Scientist: A phenylalanine in a glycine-rich loop marks this site on a PRC-barrel domain-containing protein from Pseudomonadota.

The target sequence is: MSDMARENHGDLIASDRVEGTTVYNRQGERLGHISNFMVDKRSGQVRYAVLSFGGFLGMGSDHYPLPWSMLNYDTEKGGYVVDLAKDILDQAPRHLPDERPDYDDAYGRSVFHYYGLIYPW

The starting minibinder is: MTFEEYKQAFLDKLDANNVEAEIDSESDDRVWYDLYQDGEQIGFALLRSDGELRVFDYDGAAQ

Structure prediction before any mutation:
Amino acid sequence: MSDMARENHGDLIASDRVEGTTVYNRQGERLGHISNFMVDKRSGQVRYAVLSFGGFLGMGSDHYPLPWSMLNYDTEKGGYVVDLAKDILDQAPRHLPDERPDYDDAYGRSVFHYYGLIYPW
Amino acid sequence: MTFEEYKQAFLDKLDANNVEAEIDSESDDRVWYDLYQDGEQIGFALLRSDGELRVFDYDGAAQ
């Protein structure tokens, strides 16, 4: 809805507005949406966005954890932009929605390193 | 199954659901398809020679 994009002029977004928000590639094509995000229980820091890239012909979709810093909110689109080319998606970490791994440090390092980022925790 | 058999199985499933595929790129180990329904692109897919399949269906983007 247009009000969501206009209402997000500040640096904050309500958590229930993040979930379900469309994710676009840099070319403006829809890739999917934010399914949820993983928050550090103690610090409140968001570590990952968990993207859903749609289902296949009514079957469930895969979930792709991304380091939160990869997402850039675009007020005009009312959603997040991420640079995920096909060659990046080829081997990207993924899991079924109902088979969520423990997001422990070993898993986190593998996800961050895949995207070329330092795992800071 | 062979890579060709995996491709045919996937294409048969798409056809049964009125989805057309165009090859975007292909190597000995994998093929990327662009997926269309009624002339509009509805997503893309990766199929590997070992049968691994990743489908990226645009969440209603083509609707």
């Amino acid at each position: 809805m247009s009000d969501m994009a206009r209402e997000n002029h500040g640096d904050l977004i309500a958590s229930d507005r993040v979930e379900g928000t469309t994710v676009y590639n840099r070319q403006g094509e829809r890739l999917g949406h934010i399914s949820n995000f993983m928050v550090d229980k103690r610090s409140g820091q968001v570590r990952y966005a968990v993207l859903s890239f749609g289902g296949f012909l009514g079957m469930g979709s895969d979930h792709y954890p991304l380091p939160w810093s990869m997402l850039n909110y675009d007020t005009e689109k009312g959603g997040y932009v991420v640079d995920l080319a096909k060659d990046i998606l080829d081997q990207a970490p993924r899991h079924l929605p109902d088979e969520r791994p423990d997001y422990d440090d070993a898993y986190g390092r593998s996800v961050f390193h895949y995207y070329g980022l330092i795992y800071p925790w | 199954m062979t890579f060709e058999e995996y491709k045919q199985a996937f294409l048969d499933k798409l056809d049964a659901n009125n989805v057309e595929a165009e090859i975007d790129s292909e190597s000995d180990d994998r093929v990327w398809y662009d997926l269309y329904q009624d002339g509009e692109q509805i997503g893309f897919a990766l199929l590997r020679s070992d049968g691994e399949l990743r489908v990226f269906d645009y969440d209603g983007a083509a609707q």

How do they meet?

Colleague: Every structure and every effect on binding here comes from computation rather than experiment. That phenylalanine, target Phe56, and nearby Leu57 and Met59 meet the binder's helix. The binder's sheet covers target Phe53 and Leu89 and forms salt bridges with target Lys86, Asp90 and Arg94.

Scientist: With the starting binder as the incumbent, what do Phe10Val and Ala61Pro do?

Colleague: Predicted binding is about the same. Binder helix position 10 has no steady contact either way, while the loop proline only grazes target Arg30, where alanine rested. Neither mutation is kept.

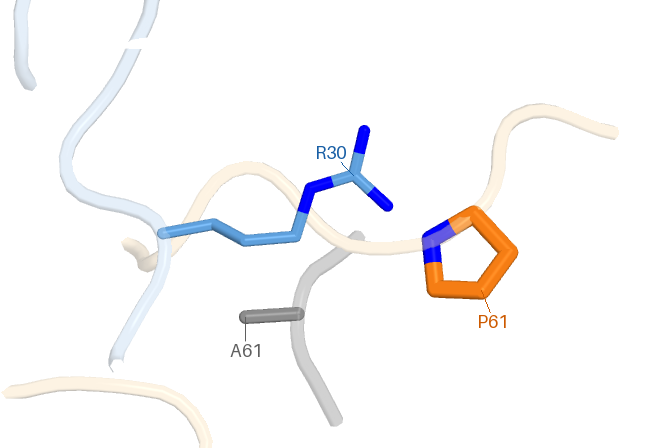
Ala61Pro beside target Arg30, with the old side chain gray, the new one orange and target residues blue. The close-ups each come from a single predicted structure, whose polar contacts are dashed; the description keeps to bonds found in a majority of the models.

Scientist: And Lys13Arg with Asp28Ser?

Colleague: Again, predicted binding hardly changes, so the incumbent stays. Binder Lys13, on the helix, lies against target Leu57 and Met59; arginine still touches Met59 and hydrogen-bonds to the Leu57 backbone. Binder loop position 28 makes no lasting contact.

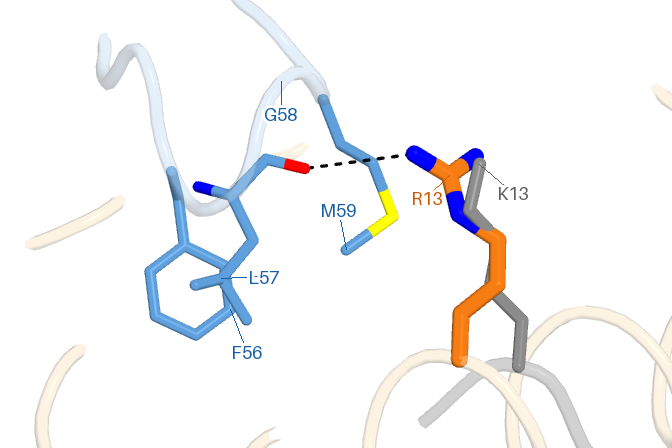
Lys13Arg with target Phe56, Leu57, Gly58 and Met59.

Scientist: What about Phe44Asp with Asp57Glu?

Colleague: This variant is predicted to bind worse. In the incumbent's sheet, Phe44 rests on target Lys86 and Leu89, and binder Asp57 on target Gly54. The variant cannot be placed reliably, but a charge probably suits that leucine poorly.

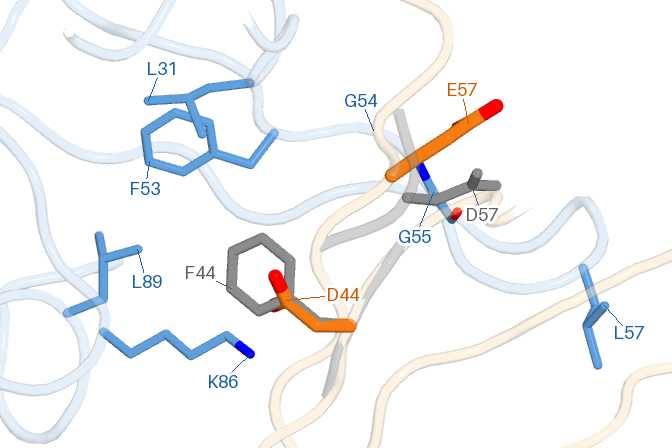
Phe44Asp and Asp57Glu overlaid on the incumbent's pose, near target Gly54, Lys86 and Leu89.

Scientist: How does Phe10Tyr with Lys13Arg fare?

Colleague: It is predicted to bind worse, with no dependable model of the complex. Arginine was tolerated earlier, so suspicion falls on the tyrosine hydroxyl, which might disturb the binder helix's packing.

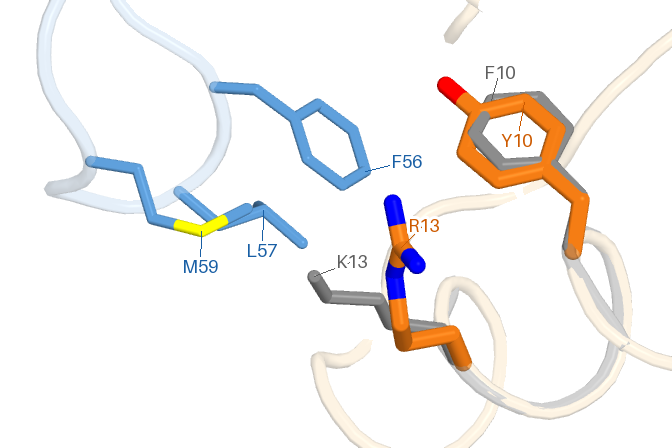
Phe10Tyr and Lys13Arg overlaid on the incumbent's pose, near target Phe56, Leu57 and Met59.

Scientist: Leu53Arg and Phe56Tyr?

Colleague: The pair is predicted to bind worse. On the binder's fourth strand, Leu53 makes a backbone hydrogen bond to target Arg94, and binder Phe56 nestles among target Phe53, Tyr64 and Leu89. The new arrangement is uncertain; added polarity may be unwelcome there.

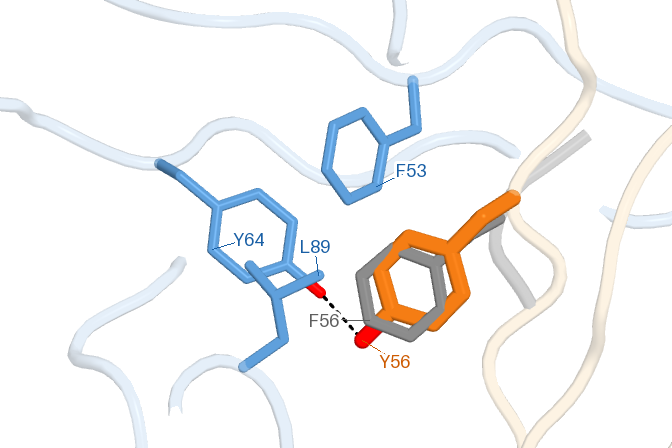
Binder Phe56Tyr among target Phe53, Tyr64 and Leu89.

Scientist: What happens with Glu52Ile and Arg54Met?

Colleague: Binding is predicted to be worse, and the geometry is unclear. Binder Glu52 pairs with target Arg94, while binder Arg54 hydrogen-bonds to the target backbone at Leu89 and Ala92. Hydrophobic replacements on this strand cannot supply those bonds.

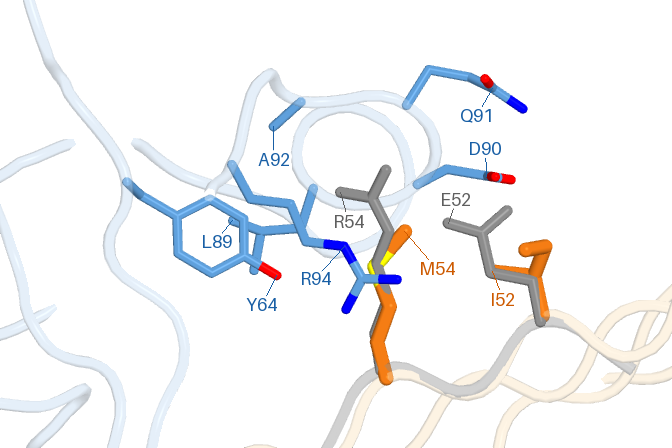
Glu52Ile and Arg54Met overlaid on the incumbent's pose, near target Leu89, Ala92 and Arg94.

Scientist: And the trial of Leu35Met with Phe56Thr?

Colleague: It too is predicted to bind worse. Binder Leu35, on the second strand, only brushes target Phe56. Threonine probably underfills the space beside target Phe53 and Leu89, though no trustworthy pose confirms this.

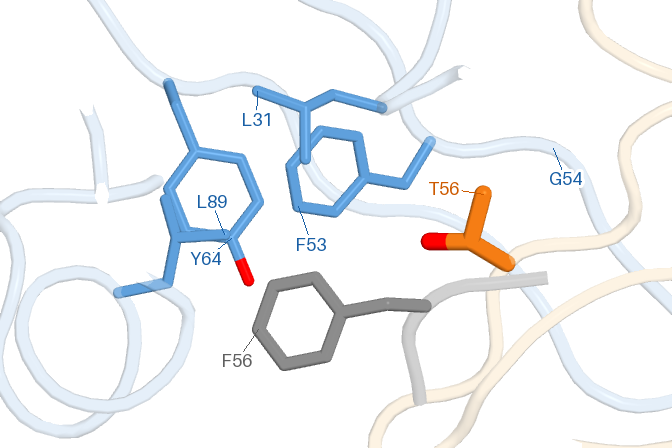
Binder Phe56Thr with target Phe53, Tyr64 and Leu89.

Scientist: What do Arg30Val and Tyr58Val give?

Colleague: Roughly unchanged predicted binding, though with an unreliable pose, and the incumbent stays. Valine cannot keep binder Arg30's salt bridge to target Asp90, while the binder's loop Tyr58 only skims target Glu29 and Arg30. The contacts don't explain this tolerance.

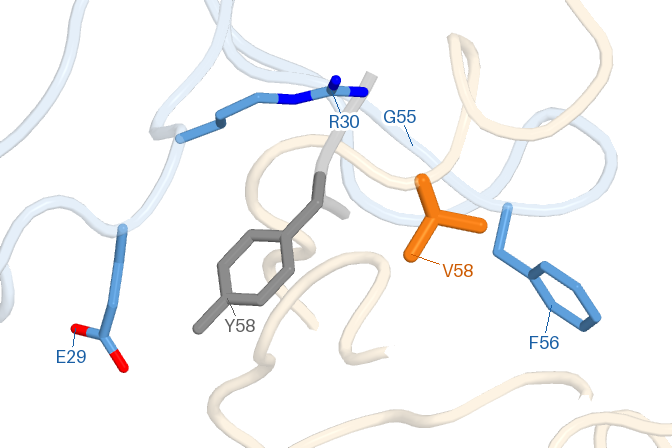
Tyr58Val near target Glu29 and Arg30.

Scientist: Val19Ile with Leu46Pro?

Colleague: That design is predicted to bind worse. Binder Val19, in a loop, has no steady contact, while binder Leu46 leans on target Asp90. The variant's placement is doubtful, but proline lacks a backbone NH and may disrupt the third strand.

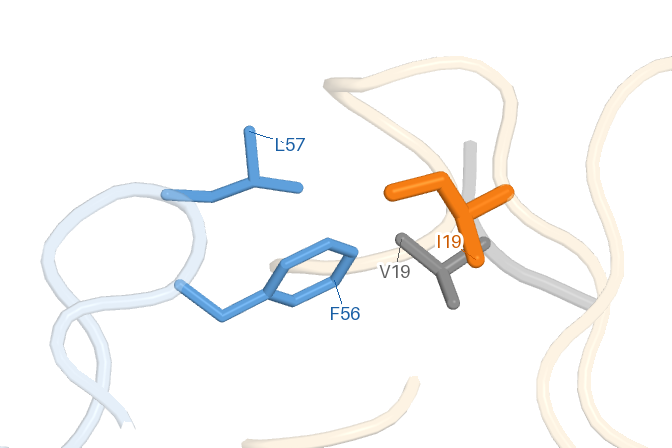
Val19Ile near target Phe56 and Leu57.

Scientist: How about Phe44Tyr and Arg48Tyr?

Colleague: The prediction is worse binding, without a settled pose. Binder Arg48, on the third strand, holds target Asp90 by a salt bridge and a hydrogen bond to its backbone. Losing that charge may hurt, as may a new hydroxyl near target Leu89.

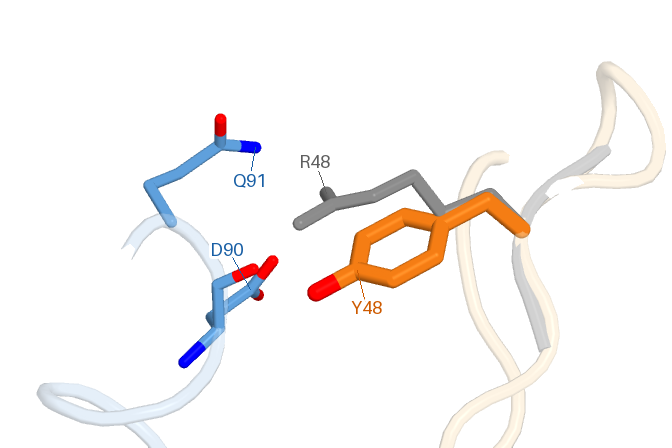
Arg48Tyr overlaid on the incumbent's pose, beside target Asp90 and Gln91.

Scientist: And Asp24Glu with Glu52Asn?

Colleague: This is predicted to bind worse. Binder Asp24, on the first strand, pairs with target Lys86, and binder Glu52 with target Arg94. Lengthening one acid or neutralizing the other could weaken these bridges, though the new contacts are unresolved.

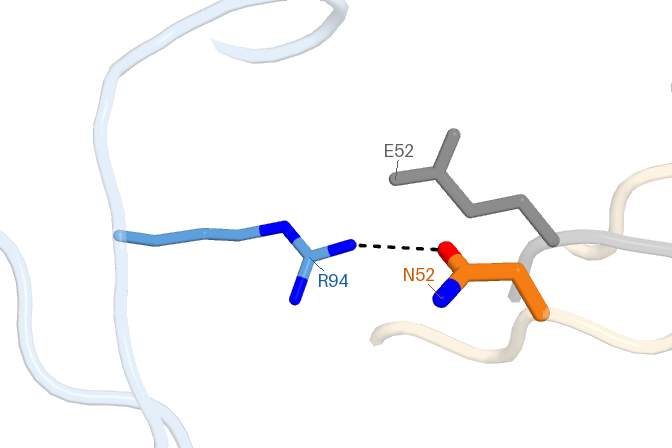
Glu52Asn beside target Arg94.

Scientist: What comes of Arg30Lys with Asp57Ala?

Colleague: It is predicted to bind far better and becomes the incumbent. Lysine, on the second strand, preserves the bridge to target Asp90. Binder Ala57 touches target Phe56, where aspartate touched Gly54. Binder Val55 gains a backbone hydrogen bond with target Gly55, and binder Phe44 reaches target Phe53, although some contacts elsewhere lapse. Removing a charge plausibly lets the strand settle against the hydrophobic loop, but neither mutation is tested alone.

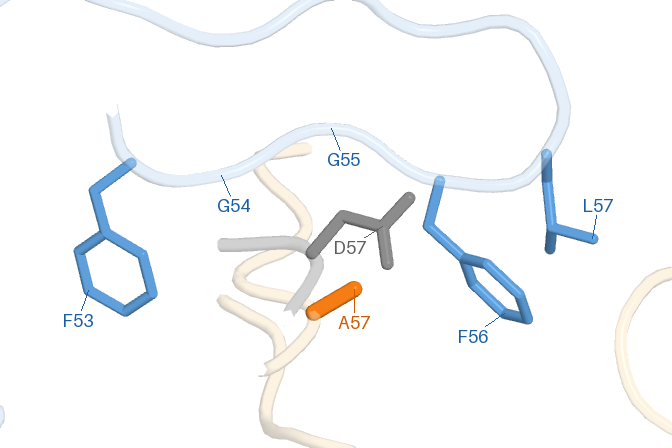
Asp57Ala beside target Phe53, Gly54, Gly55 and Phe56.

Scientist: On that design, what about Val55Pro and Ala62Ile?

Colleague: The result is predicted to bind better, and both carry forward. Proline keeps the backbone bond to target Gly55, presumably through its carbonyl, and lies against Gly55 as well as target Phe56 and Met59. Binder loop position 62, previously without steady contact, now meets target Phe56, as does binder Leu35. Binder Ala57 adds a backbone bond to target Gly55. Fuller burial of the loop may explain the gain.

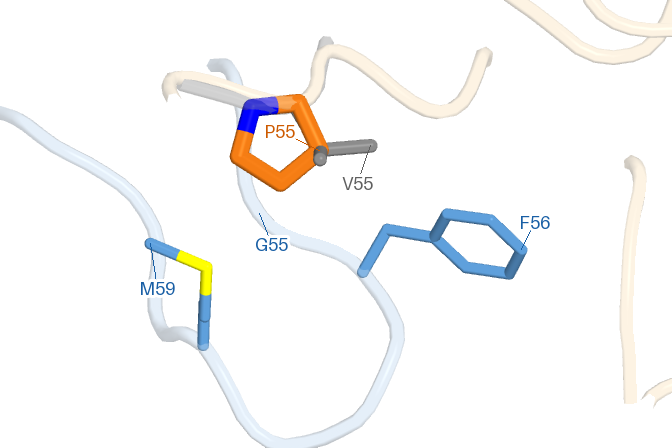
Val55Pro with target Gly55, Phe56 and Met59.

Scientist: Then Ile42Val with Pro55Ile?

Colleague: This is predicted to bind better and takes over as incumbent. Binder position 42, on the third strand, has no steady contact before or after. Binder Ile55 retains the backbone bond and touches target Phe56, Met59 and now Leu57. Binder Phe10 and Asn17 reach target Leu57 and Phe56 respectively, though binder Ala57 loses its backbone bond. Isoleucine, larger and suited to strands, probably fits this greasy surface better.

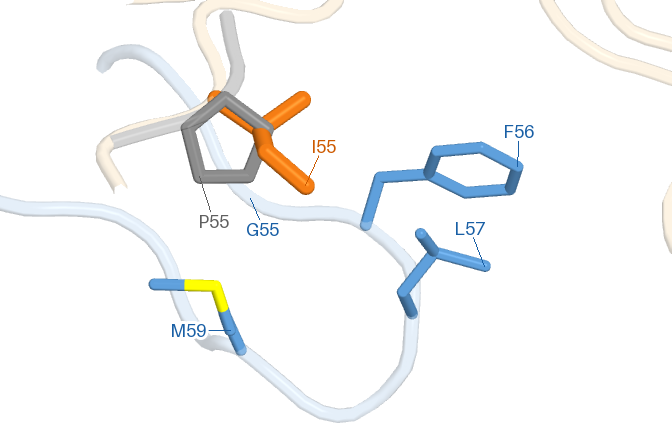
Pro55Ile with target Gly55, Phe56, Leu57 and Met59.

Scientist: What do Gln41Asn and Asp59Tyr do?

Colleague: The variant is predicted to bind far worse. Binder strand position 41 loses a faint contact with target Glu29. In the binder's loop, tyrosine keeps aspartate's backbone bond to target Arg30 but no longer packs against it. Losing an acid near that arginine may matter, as may binder Phe44 leaving target Phe53.

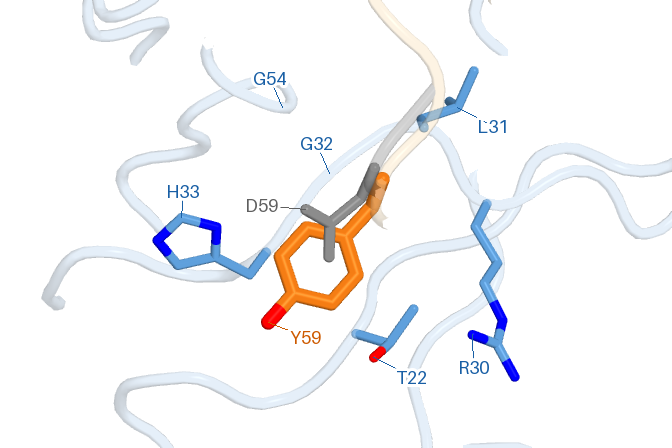
Asp59Tyr near target Arg30, Leu31 and Gly32.

Scientist: And Glu52Arg with Arg54Phe?

Colleague: Far worse binding is predicted. Reversing the charge removes the bridge to target Arg94. Phenylalanine still touches that arginine but gives up binder Arg54's hydrogen bonds to target Tyr64 and the backbone of Leu89 and Asp90. These losses apparently outweigh any relief from separating binder Arg54's charge and target Arg94's.

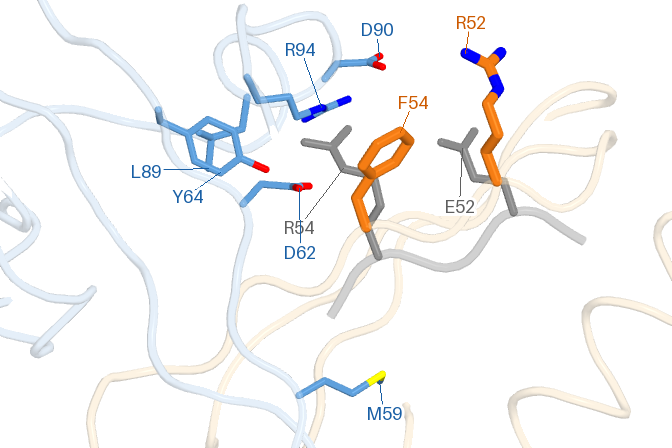
Glu52Arg and Arg54Phe with target Tyr64, Leu89, Asp90 and Arg94.

Scientist: How do Tyr58Glu and Asp59Val fare?

Colleague: Together they are predicted to bind far worse. Binder Tyr58 lies on target Glu29 and Leu31; glutamate instead meets target Gly32 and His33, perhaps repelled by Glu29. Valine touches target Phe56, and the backbone bond to target Arg30 is gone, suggesting the binder's loop shifts.

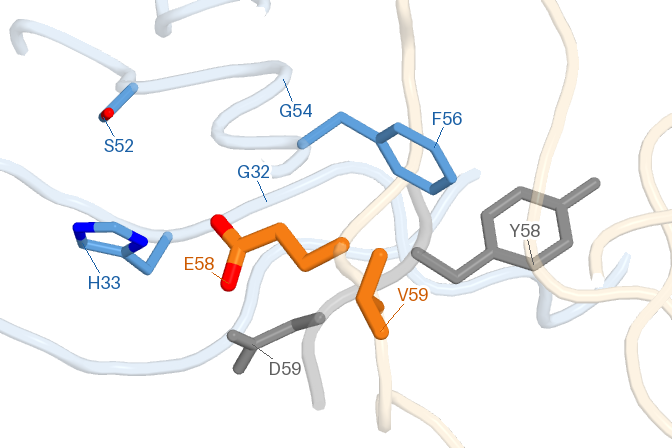
Tyr58Glu and Asp59Val near target Gly32, His33 and Phe56, with the incumbent overlaid on the new pose.

Scientist: Which design is best overall?

Colleague: The one carrying Arg30Lys, Ile42Val, Val55Ile, Asp57Ala and Ala62Ile, which is predicted to bind far better than the start.

Its sequence is: MTFEEYKQAFLDKLDANNVEAEIDSESDDKVWYDLYQDGEQVGFALLRSDGELRIFAYDGAIQ

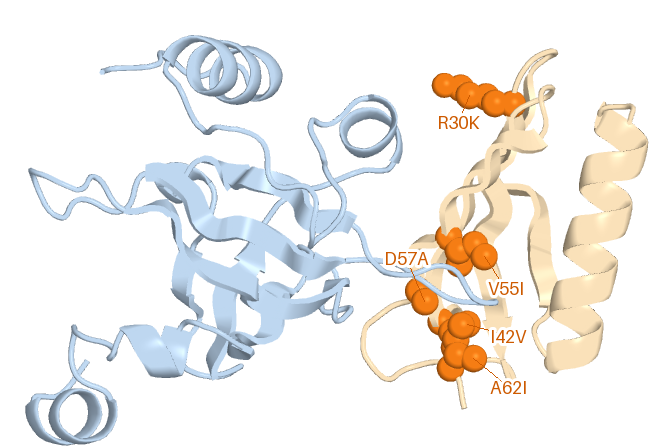
The final complex, with the target pale blue, the binder pale orange and side chains that differ from the start as orange spheres.

Scientist: So what does this target want from a binder?

Colleague: The predictions favor hydrophobic cover for target Phe56, Leu57 and Met59: isoleucine at binder positions 55 and 62, a small uncharged residue at 57, and a backbone bond to target Gly55. They favor binder phenylalanines at 44 and 56 against target Phe53 and Leu89.

Around that core, they favor complementary charges: binder Asp24 and Asp34 for target Lys86, binder Lys30 and Arg48 for target Asp90, and binder Glu52 for target Arg94. Binder Arg54 supplies hydrogen bonds, while binder Tyr58 and Asp59 hold the target stretch from Glu29 to Gly32.

Because mutations come in pairs, individual blame is tentative. Still, the predictions argue against polar replacements at binder 44 and 56, proline at 46, and giving up the charged side chains at 48, 52, 54 and 59.